# Designing a minibinder against a HicA family toxin

The surface covered by the binder spanned a positively charged helix, the neighboring β-strands and nearby loops of the target, a HicA family addiction module toxin from the Patescibacteria group. The binder was a 94-residue miniprotein. All structures and binding effects described here were computed, and none was measured.

Target sequence: MPKLPVVSARKLIKVLRKKGFELDHSTGSHHIFRHPLTKLRASVPIHHGKDLGRGLTLAILKDAKITPKEFVTLL

Starting binder sequence: MKELERHKERVIEFLRRRGVRVSSKSDVFVEEDPDDPNDSMYFVNIVLPGASERDAERASKLAVRELPQFPPPAEFLSELGLPGNELMLQVQAQ

The predicted pose of the binder on its target:
Amino acid sequence: MPKLPVVSARKLIKVLRKKGFELDHSTGSHHIFRHPLTKLRASVPIHHGKDLGRGLTLAILKDAKITPKEFVTLL
Amino acid sequence: MKELERHKERVIEFLRRRGVRVSSKSDVFVEEDPDDPNDSMYFVNIVLPGASERDAERASKLAVRELPQFPPPAEFLSELGLPGNELMLQVQAQ
Repeated sequence: MPKLPVVSARKLIKVLRKKGFELDHSTGSHHIFRHPLTKLRASVPIHHGKDLGRGLTLAILKDAKITPKEFVTLL
Repeated sequence: MKELERHKERVIEFLRRRGVRVSSKSDVFVEEDPDDPNDSMYFVNIVLPGASERDAERASKLAVRELPQFPPPAEFLSELGLPGNELMLQVQAQ
């Protein structure tokens, strides 16, 4: 399994969109993405100028059912 | 950025017409991608004074679902002067 890079919220959101997720709403800094067919949800915190930690990135990918391999391929 | 400010004003007007109080602290900002500055993320940040988190969630859902810019089509982004960039909506209760 490739090592998961430290990424910006922008890059994570691009992968979510490539997988068919769409913005559903926000609550403060947390942006909720939802897949219209599978109904899966992912909550992405966006803080200006900050990368996501690897642990948080993995948790978001797990919620979206995106494997780390798929994520790295789609970057 | 002038087009994004105008879009913020449209979002504010939309919400106000539906009875939502919107603070003058609402703003626009950009999150630049250091690896690709042409692929930046742009925000309309809406601040709701005295609102609950549930009210902010409702306002966010209303704007995303009824304003045609979420997810923004490429032609809409071009009209805002943001071709190829990501436009996000953020709604905060205060």

Each variant was compared with the parent sequence, meaning the best design up to that point.

## 1. Position 41

Replacing M with F at position 41, in the binder's second strand, was predicted to leave binding about the same. Both side chains lay against target R10, I13 and I46, and binder D39 added a salt bridge to target K11. The site apparently accepted either hydrophobic shape, and M41 stayed.

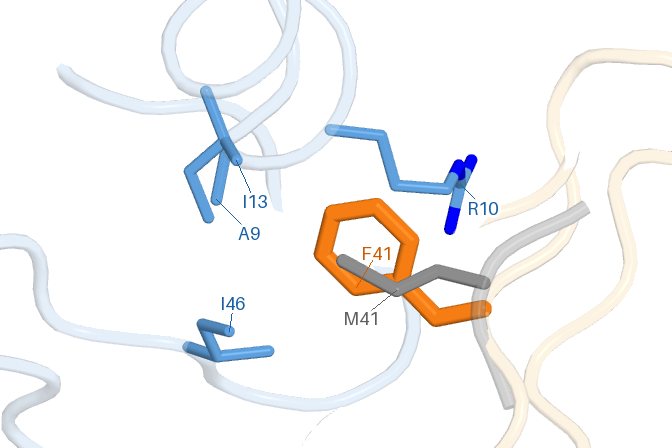
M to F at position 41 near target R10, I13 and I46, with the old side chain gray, the new one orange and target residues blue. Dashes in these pictures mark polar contacts in a single prediction; the discussion ignores those that don't recur across predictions.

## 2. Position 61

K to R at position 61, in the second helix, made little difference to expected affinity. Lysine rested against target H25. Arginine kept that contact, hydrogen bonded to H25 and formed a salt bridge with target D24. Exposed polar contacts compete with water, which may explain why they brought no advantage. The parent kept K61.

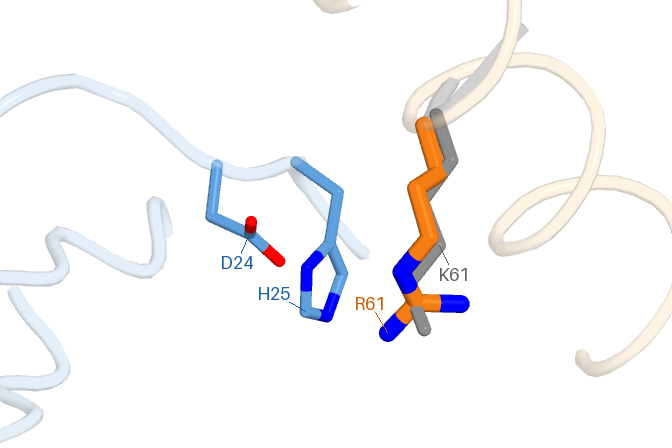
K to R at position 61, beside target D24 and H25.

## 3. Position 35

With D to A at position 35, predicted binding was essentially unchanged. Neither version of this loop residue made lasting contact with the target, so its charge seemed dispensable. The replacement was not adopted.

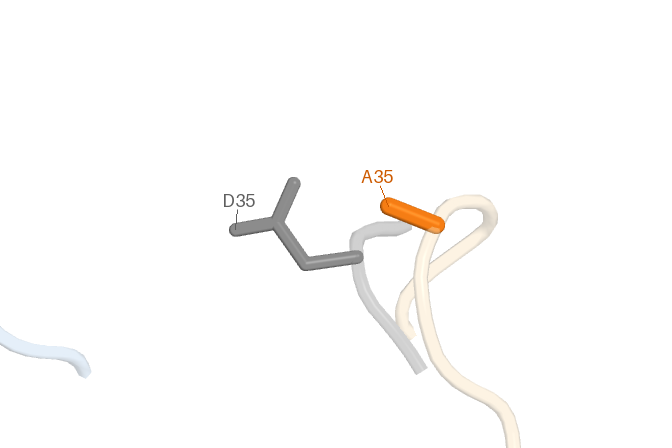
D to A at position 35, with no target residue close enough to draw.

## 4. Position 61

K to H at position 61 was predicted to weaken binding and was discarded. Lysine had lain along target H25, whereas the variant could not be placed reliably on the target. Since arginine was tolerated, this site near target D24 may prefer a long, positive side chain to a shorter, mostly neutral ring.

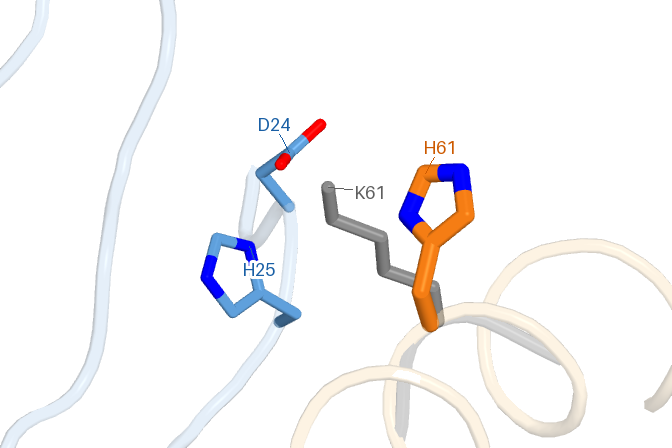
K to H at position 61, with target D24 and H25.

## 5. Positions 29 and 31

F to V at position 29 and E to R at position 31 together left expected affinity about level. In this first strand, valine lost phenylalanine's marginal contact with target H48, while arginine still touched H48 but lacked glutamate's hydrogen bond. The backbone hydrogen bond between binder V91 and target G28 also disappeared. These interactions appeared nonessential in this parent, which was retained.

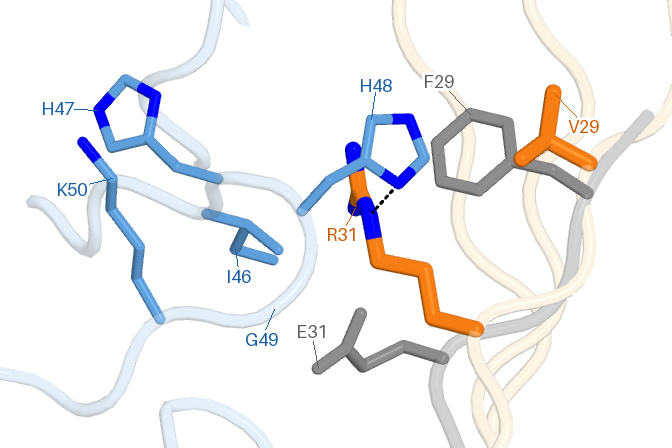
F to V at position 29 and E to R at position 31, near target I46, H48 and G49.

## 6. Position 60

S to L at position 60 was expected to reduce affinity sharply. The small serine in the second helix had nestled against target H25 and hydrogen bonded to target S26, including its backbone. The variant had no dependable binding arrangement, plausibly because leucine was too bulky and lacked a hydroxyl. S60 stayed.

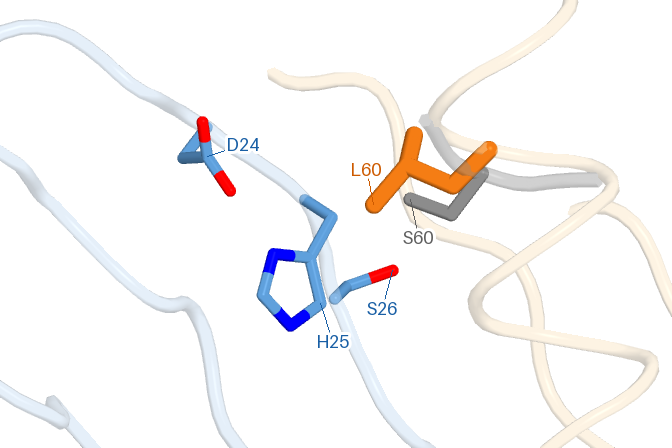
S to L at position 60, beside target D24, H25 and S26.

## 7. Position 87

Predicted binding hardly moved with L to D at position 87, in the third strand. Both residues only grazed target R17, but the binder shifted. Salt bridges formed from binder D39 to target K11 and from binder K61 to target D24, and the backbone of binder V91 bonded to target H31. Meanwhile, binder E86 lost its salt bridge to R17, and binder M88 left target L23 and H31. Gains and losses may have cancelled, and L87 was kept.

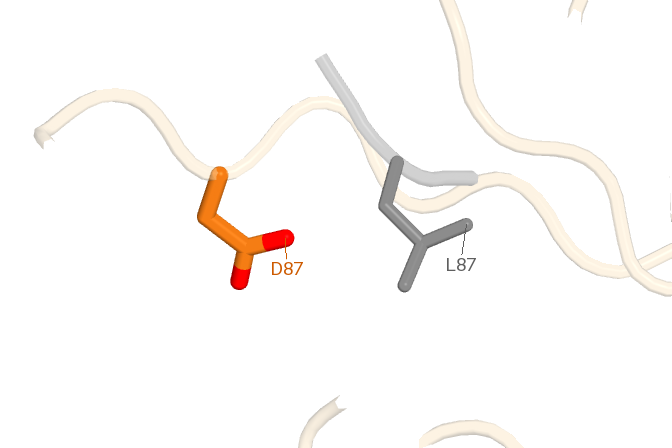
L to D at position 87, with no target residue near enough to show.

## 8. Position 65

R to D at position 65, in the second helix, was predicted to weaken binding. Arginine had no persistent target contact, and the variant's placement was uncertain, so contacts did not explain the loss. Repulsion from nearby target D24 was one possibility. The parent kept R65.

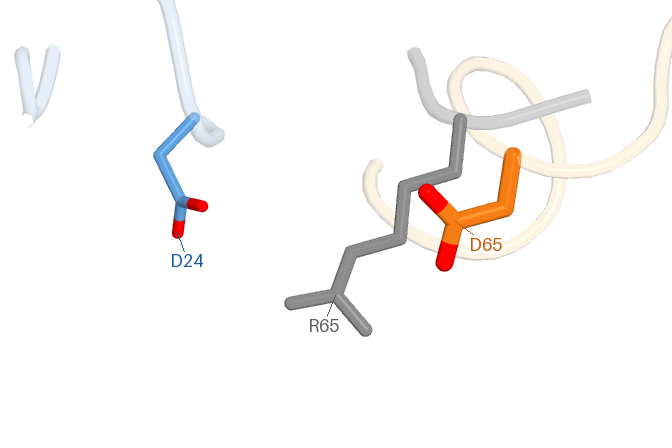
R to D at position 65, near target D24.

## 9. Position 43

F to Y at position 43, in the second strand, was expected to enhance affinity. Phenylalanine had touched target I46; tyrosine reached both I46 and H48, although binder M41 lost contact with I46. The added hydroxyl probably extended the ring toward the polar histidine while preserving hydrophobic contact. This variant became the parent sequence.

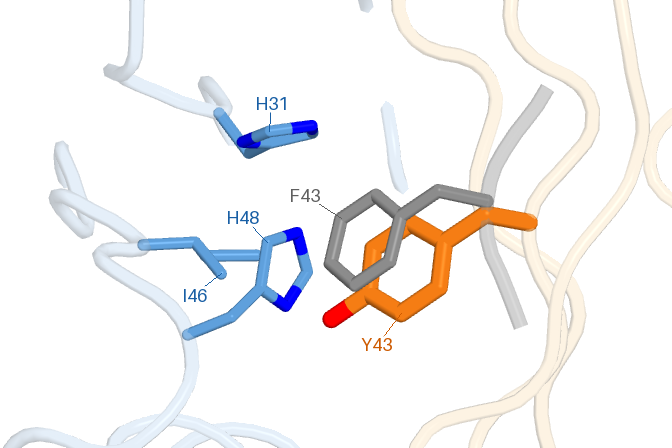
F to Y at position 43, among target H31, I46 and H48.

## 10. Position 56

A to P at position 56 was predicted to weaken binding greatly and was dropped. Alanine made no stable target contact, and no trustworthy complex emerged with proline. Proline lacks a backbone amide hydrogen, so it may have distorted the second helix, which carried binder E57, S60 and K61.

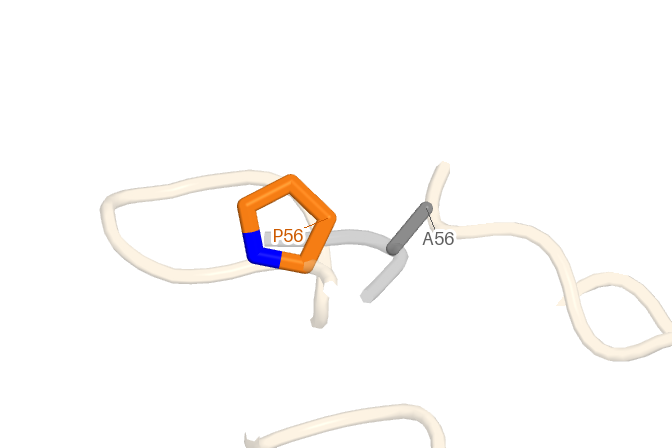
A to P at position 56, with no target residue within drawing range.

## 11. Position 72

Expected affinity remained similar after P to V at position 72. Unlike proline, valine in this loop reached target E22. Binder P71 also met E22 and hydrogen bonded through its backbone to target R17. Binder M88 traded target L23 for I46, and binder R65 lost a salt bridge it had made to target D24 in the current parent. The exchange seemed roughly even, and the parent was unchanged.

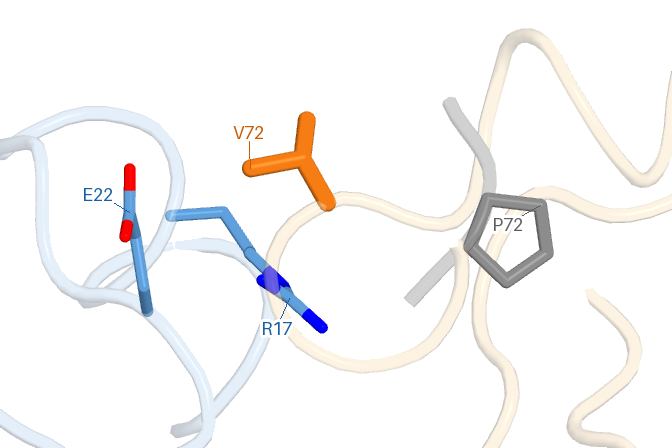
P to V at position 72, near target R17 and E22.

## 12. Positions 67 and 72

Combining L to F at position 67 with P to V at position 72 was predicted to strengthen binding. Neither residue at loop position 67 held a target contact. V72 again met target E22, with the same changes at binder R65 and M88, but now the backbones of both binder F70 and P71 hydrogen bonded to target R17.

Because V72 alone had been neutral, F67 appeared to make the difference, perhaps by shaping the loop. Whether it needed V72 was untested. Both replacements entered the parent sequence.

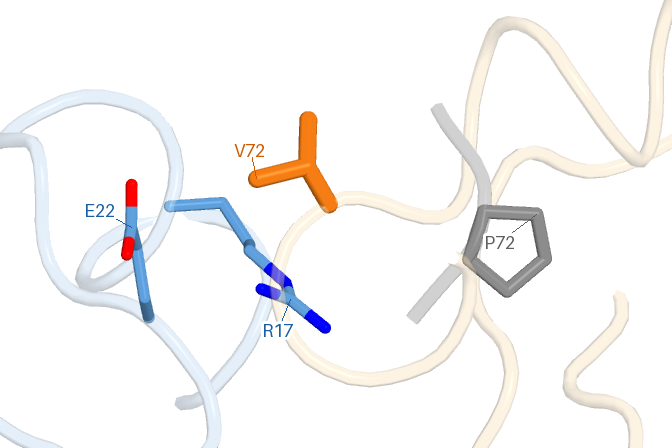
P to V at position 72 in the double variant, with target R17 and E22.

## 13. Position 60

A large drop in affinity was expected from S to P at position 60. Serine's contact with target H25 and hydrogen bond to the target S26 backbone gave way to an ill-defined complex. Like leucine, proline removed the hydroxyl, and it may also have bent the helix. Serine was retained.

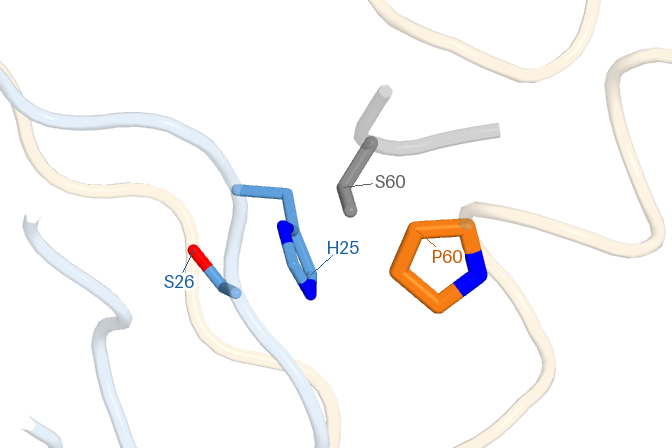
S to P at position 60, beside target H25 and S26.

## 14. Position 89

L to R at position 89, in the third strand, was predicted to weaken binding severely and was rejected. Leucine had hydrogen bonded to target S26 through its backbone, and the variant found no convincing placement. Arginine has the same backbone, so its long, charged side chain presumably disturbed the strand's packing or its approach to the target.

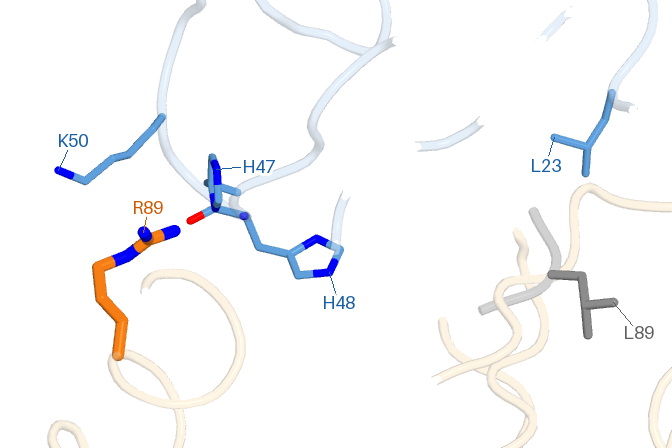
L to R at position 89, with target L23, H47, H48 and K50.

## 15. Positions 29 and 73

F to I at position 29 with P to I at position 73 was expected to reduce affinity substantially. F29 had rested against target H48, and P73, in the third helix, against target R17; the isoleucines only brushed these partners. Binder D33, F70 and V72 lost their links to target K11, R17 and E22, respectively. New contacts from binder D39 to target R10 and binder M88 to target L23 evidently did not compensate. Neither replacement could be blamed individually, and neither was kept.

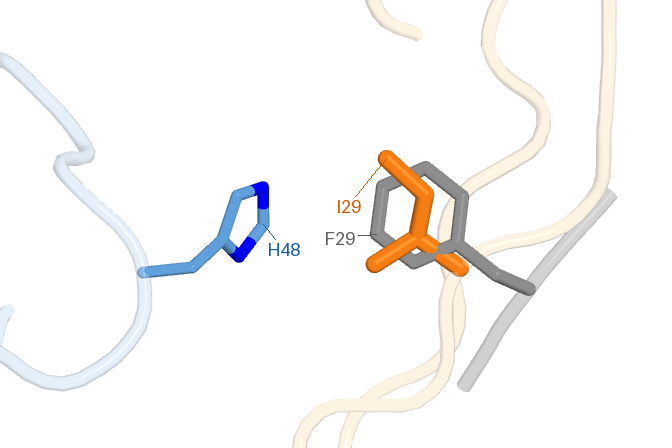
F to I at position 29, beside target H48.

## 16. Position 86

Shortening E to D at position 86, in the third strand, was predicted to strengthen binding. Aspartate gave up contact with target I13 but kept the packing and salt bridge with target R17. The backbone of binder L87 gained a hydrogen bond to R17, binder M88 moved from target I46 back to L23, and binder L89 lost its bond to target S26. The shorter acid may have drawn R17 closer to the strand. D86 was carried forward.

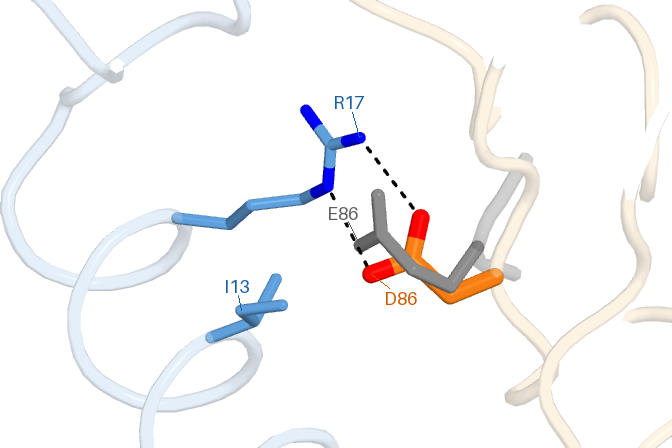
E to D at position 86, with target I13 and R17.

## 17. Position 56

In the updated parent, A to P at position 56 was again expected to reduce affinity greatly. Alanine still had no lasting target contact, and the variant's placement was again unreliable, consistent with a disturbed helix. A56 stayed.

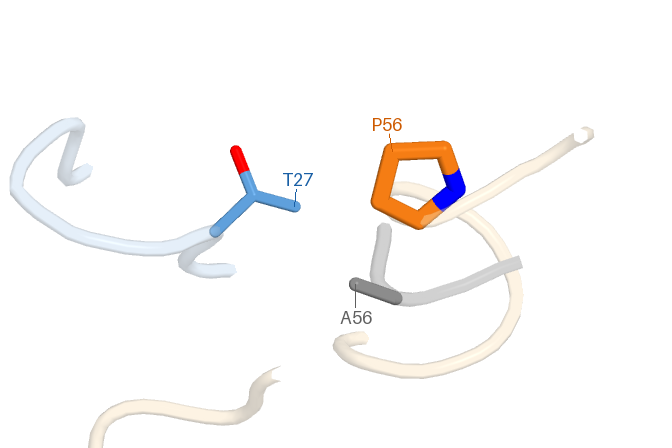
A to P at position 56, near target T27.

## 18. Positions 39 and 86

D to Q at position 39 together with D to Q at position 86 was predicted to weaken binding markedly. Loop residue D39 had formed salt bridges with target K11 and K14, and D86 with target R17. The glutamines hydrogen bonded to K14 and R17, respectively, and Q86 also reached target I13, K14 and the R10 backbone. Binder D33, P71 and L89 lost their bonds to target K11, R17 and H31, respectively. Neutral amides probably could not replace charge pairing with this basic helix, although the replacements were not separated. Both aspartates were kept.

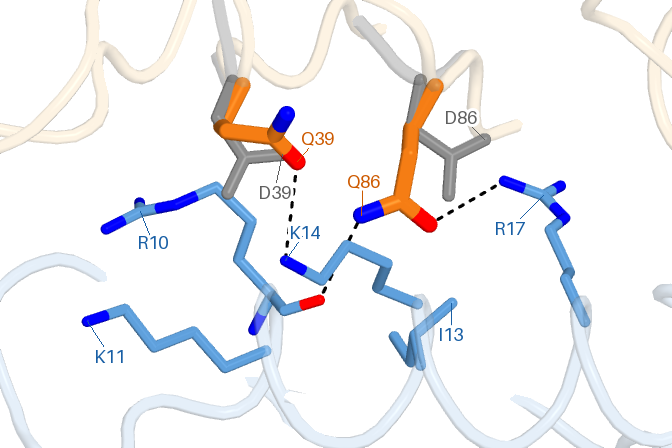
D to Q at positions 39 and 86, facing target R10, K11, I13, K14 and R17.

## The resulting design

The best design was variant 16, carrying F to Y at position 43, L to F at position 67, P to V at position 72 and E to D at position 86. It was predicted to bind far more strongly than the starting design, with a confidently modelled interface.

Final binder sequence: MKELERHKERVIEFLRRRGVRVSSKSDVFVEEDPDDPNDSMYYVNIVLPGASERDAERASKLAVREFPQFPVPAEFLSELGLPGNDLMLQVQAQ

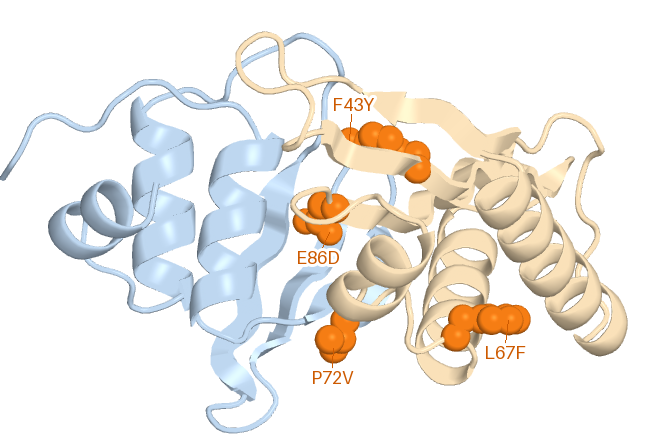
The final complex, with the target pale blue, the binder pale orange and side chains differing from the start as orange spheres.

## What the predictions favored

The predictions favored acidic binder residues facing the target's basic helix: D33 at R10 and K11, D39 at K11 and K14, and the short D86 at R17. Target R17 also engaged the backbones of binder F70, P71 and L87, with the F67 and V72 pair apparently helping to arrange the loop.

Hydrophobic side chains suited the adjoining patch, where binder M41 met target I13, V64 met L23, and M88 covered I13, L23, H31 and F33. Tyrosine was preferred to phenylalanine at binder position 43, spanning target I46 and H48. Beside target H25, the models favored a small hydrogen-bonding serine at binder position 60 and lysine or arginine at 61.

The binder changes to avoid were proline at 56 or 60, leucine at 60, histidine at 61, aspartate at 65, arginine at 89, paired isoleucines at 29 and 73, and neutralizing 39 and 86 together.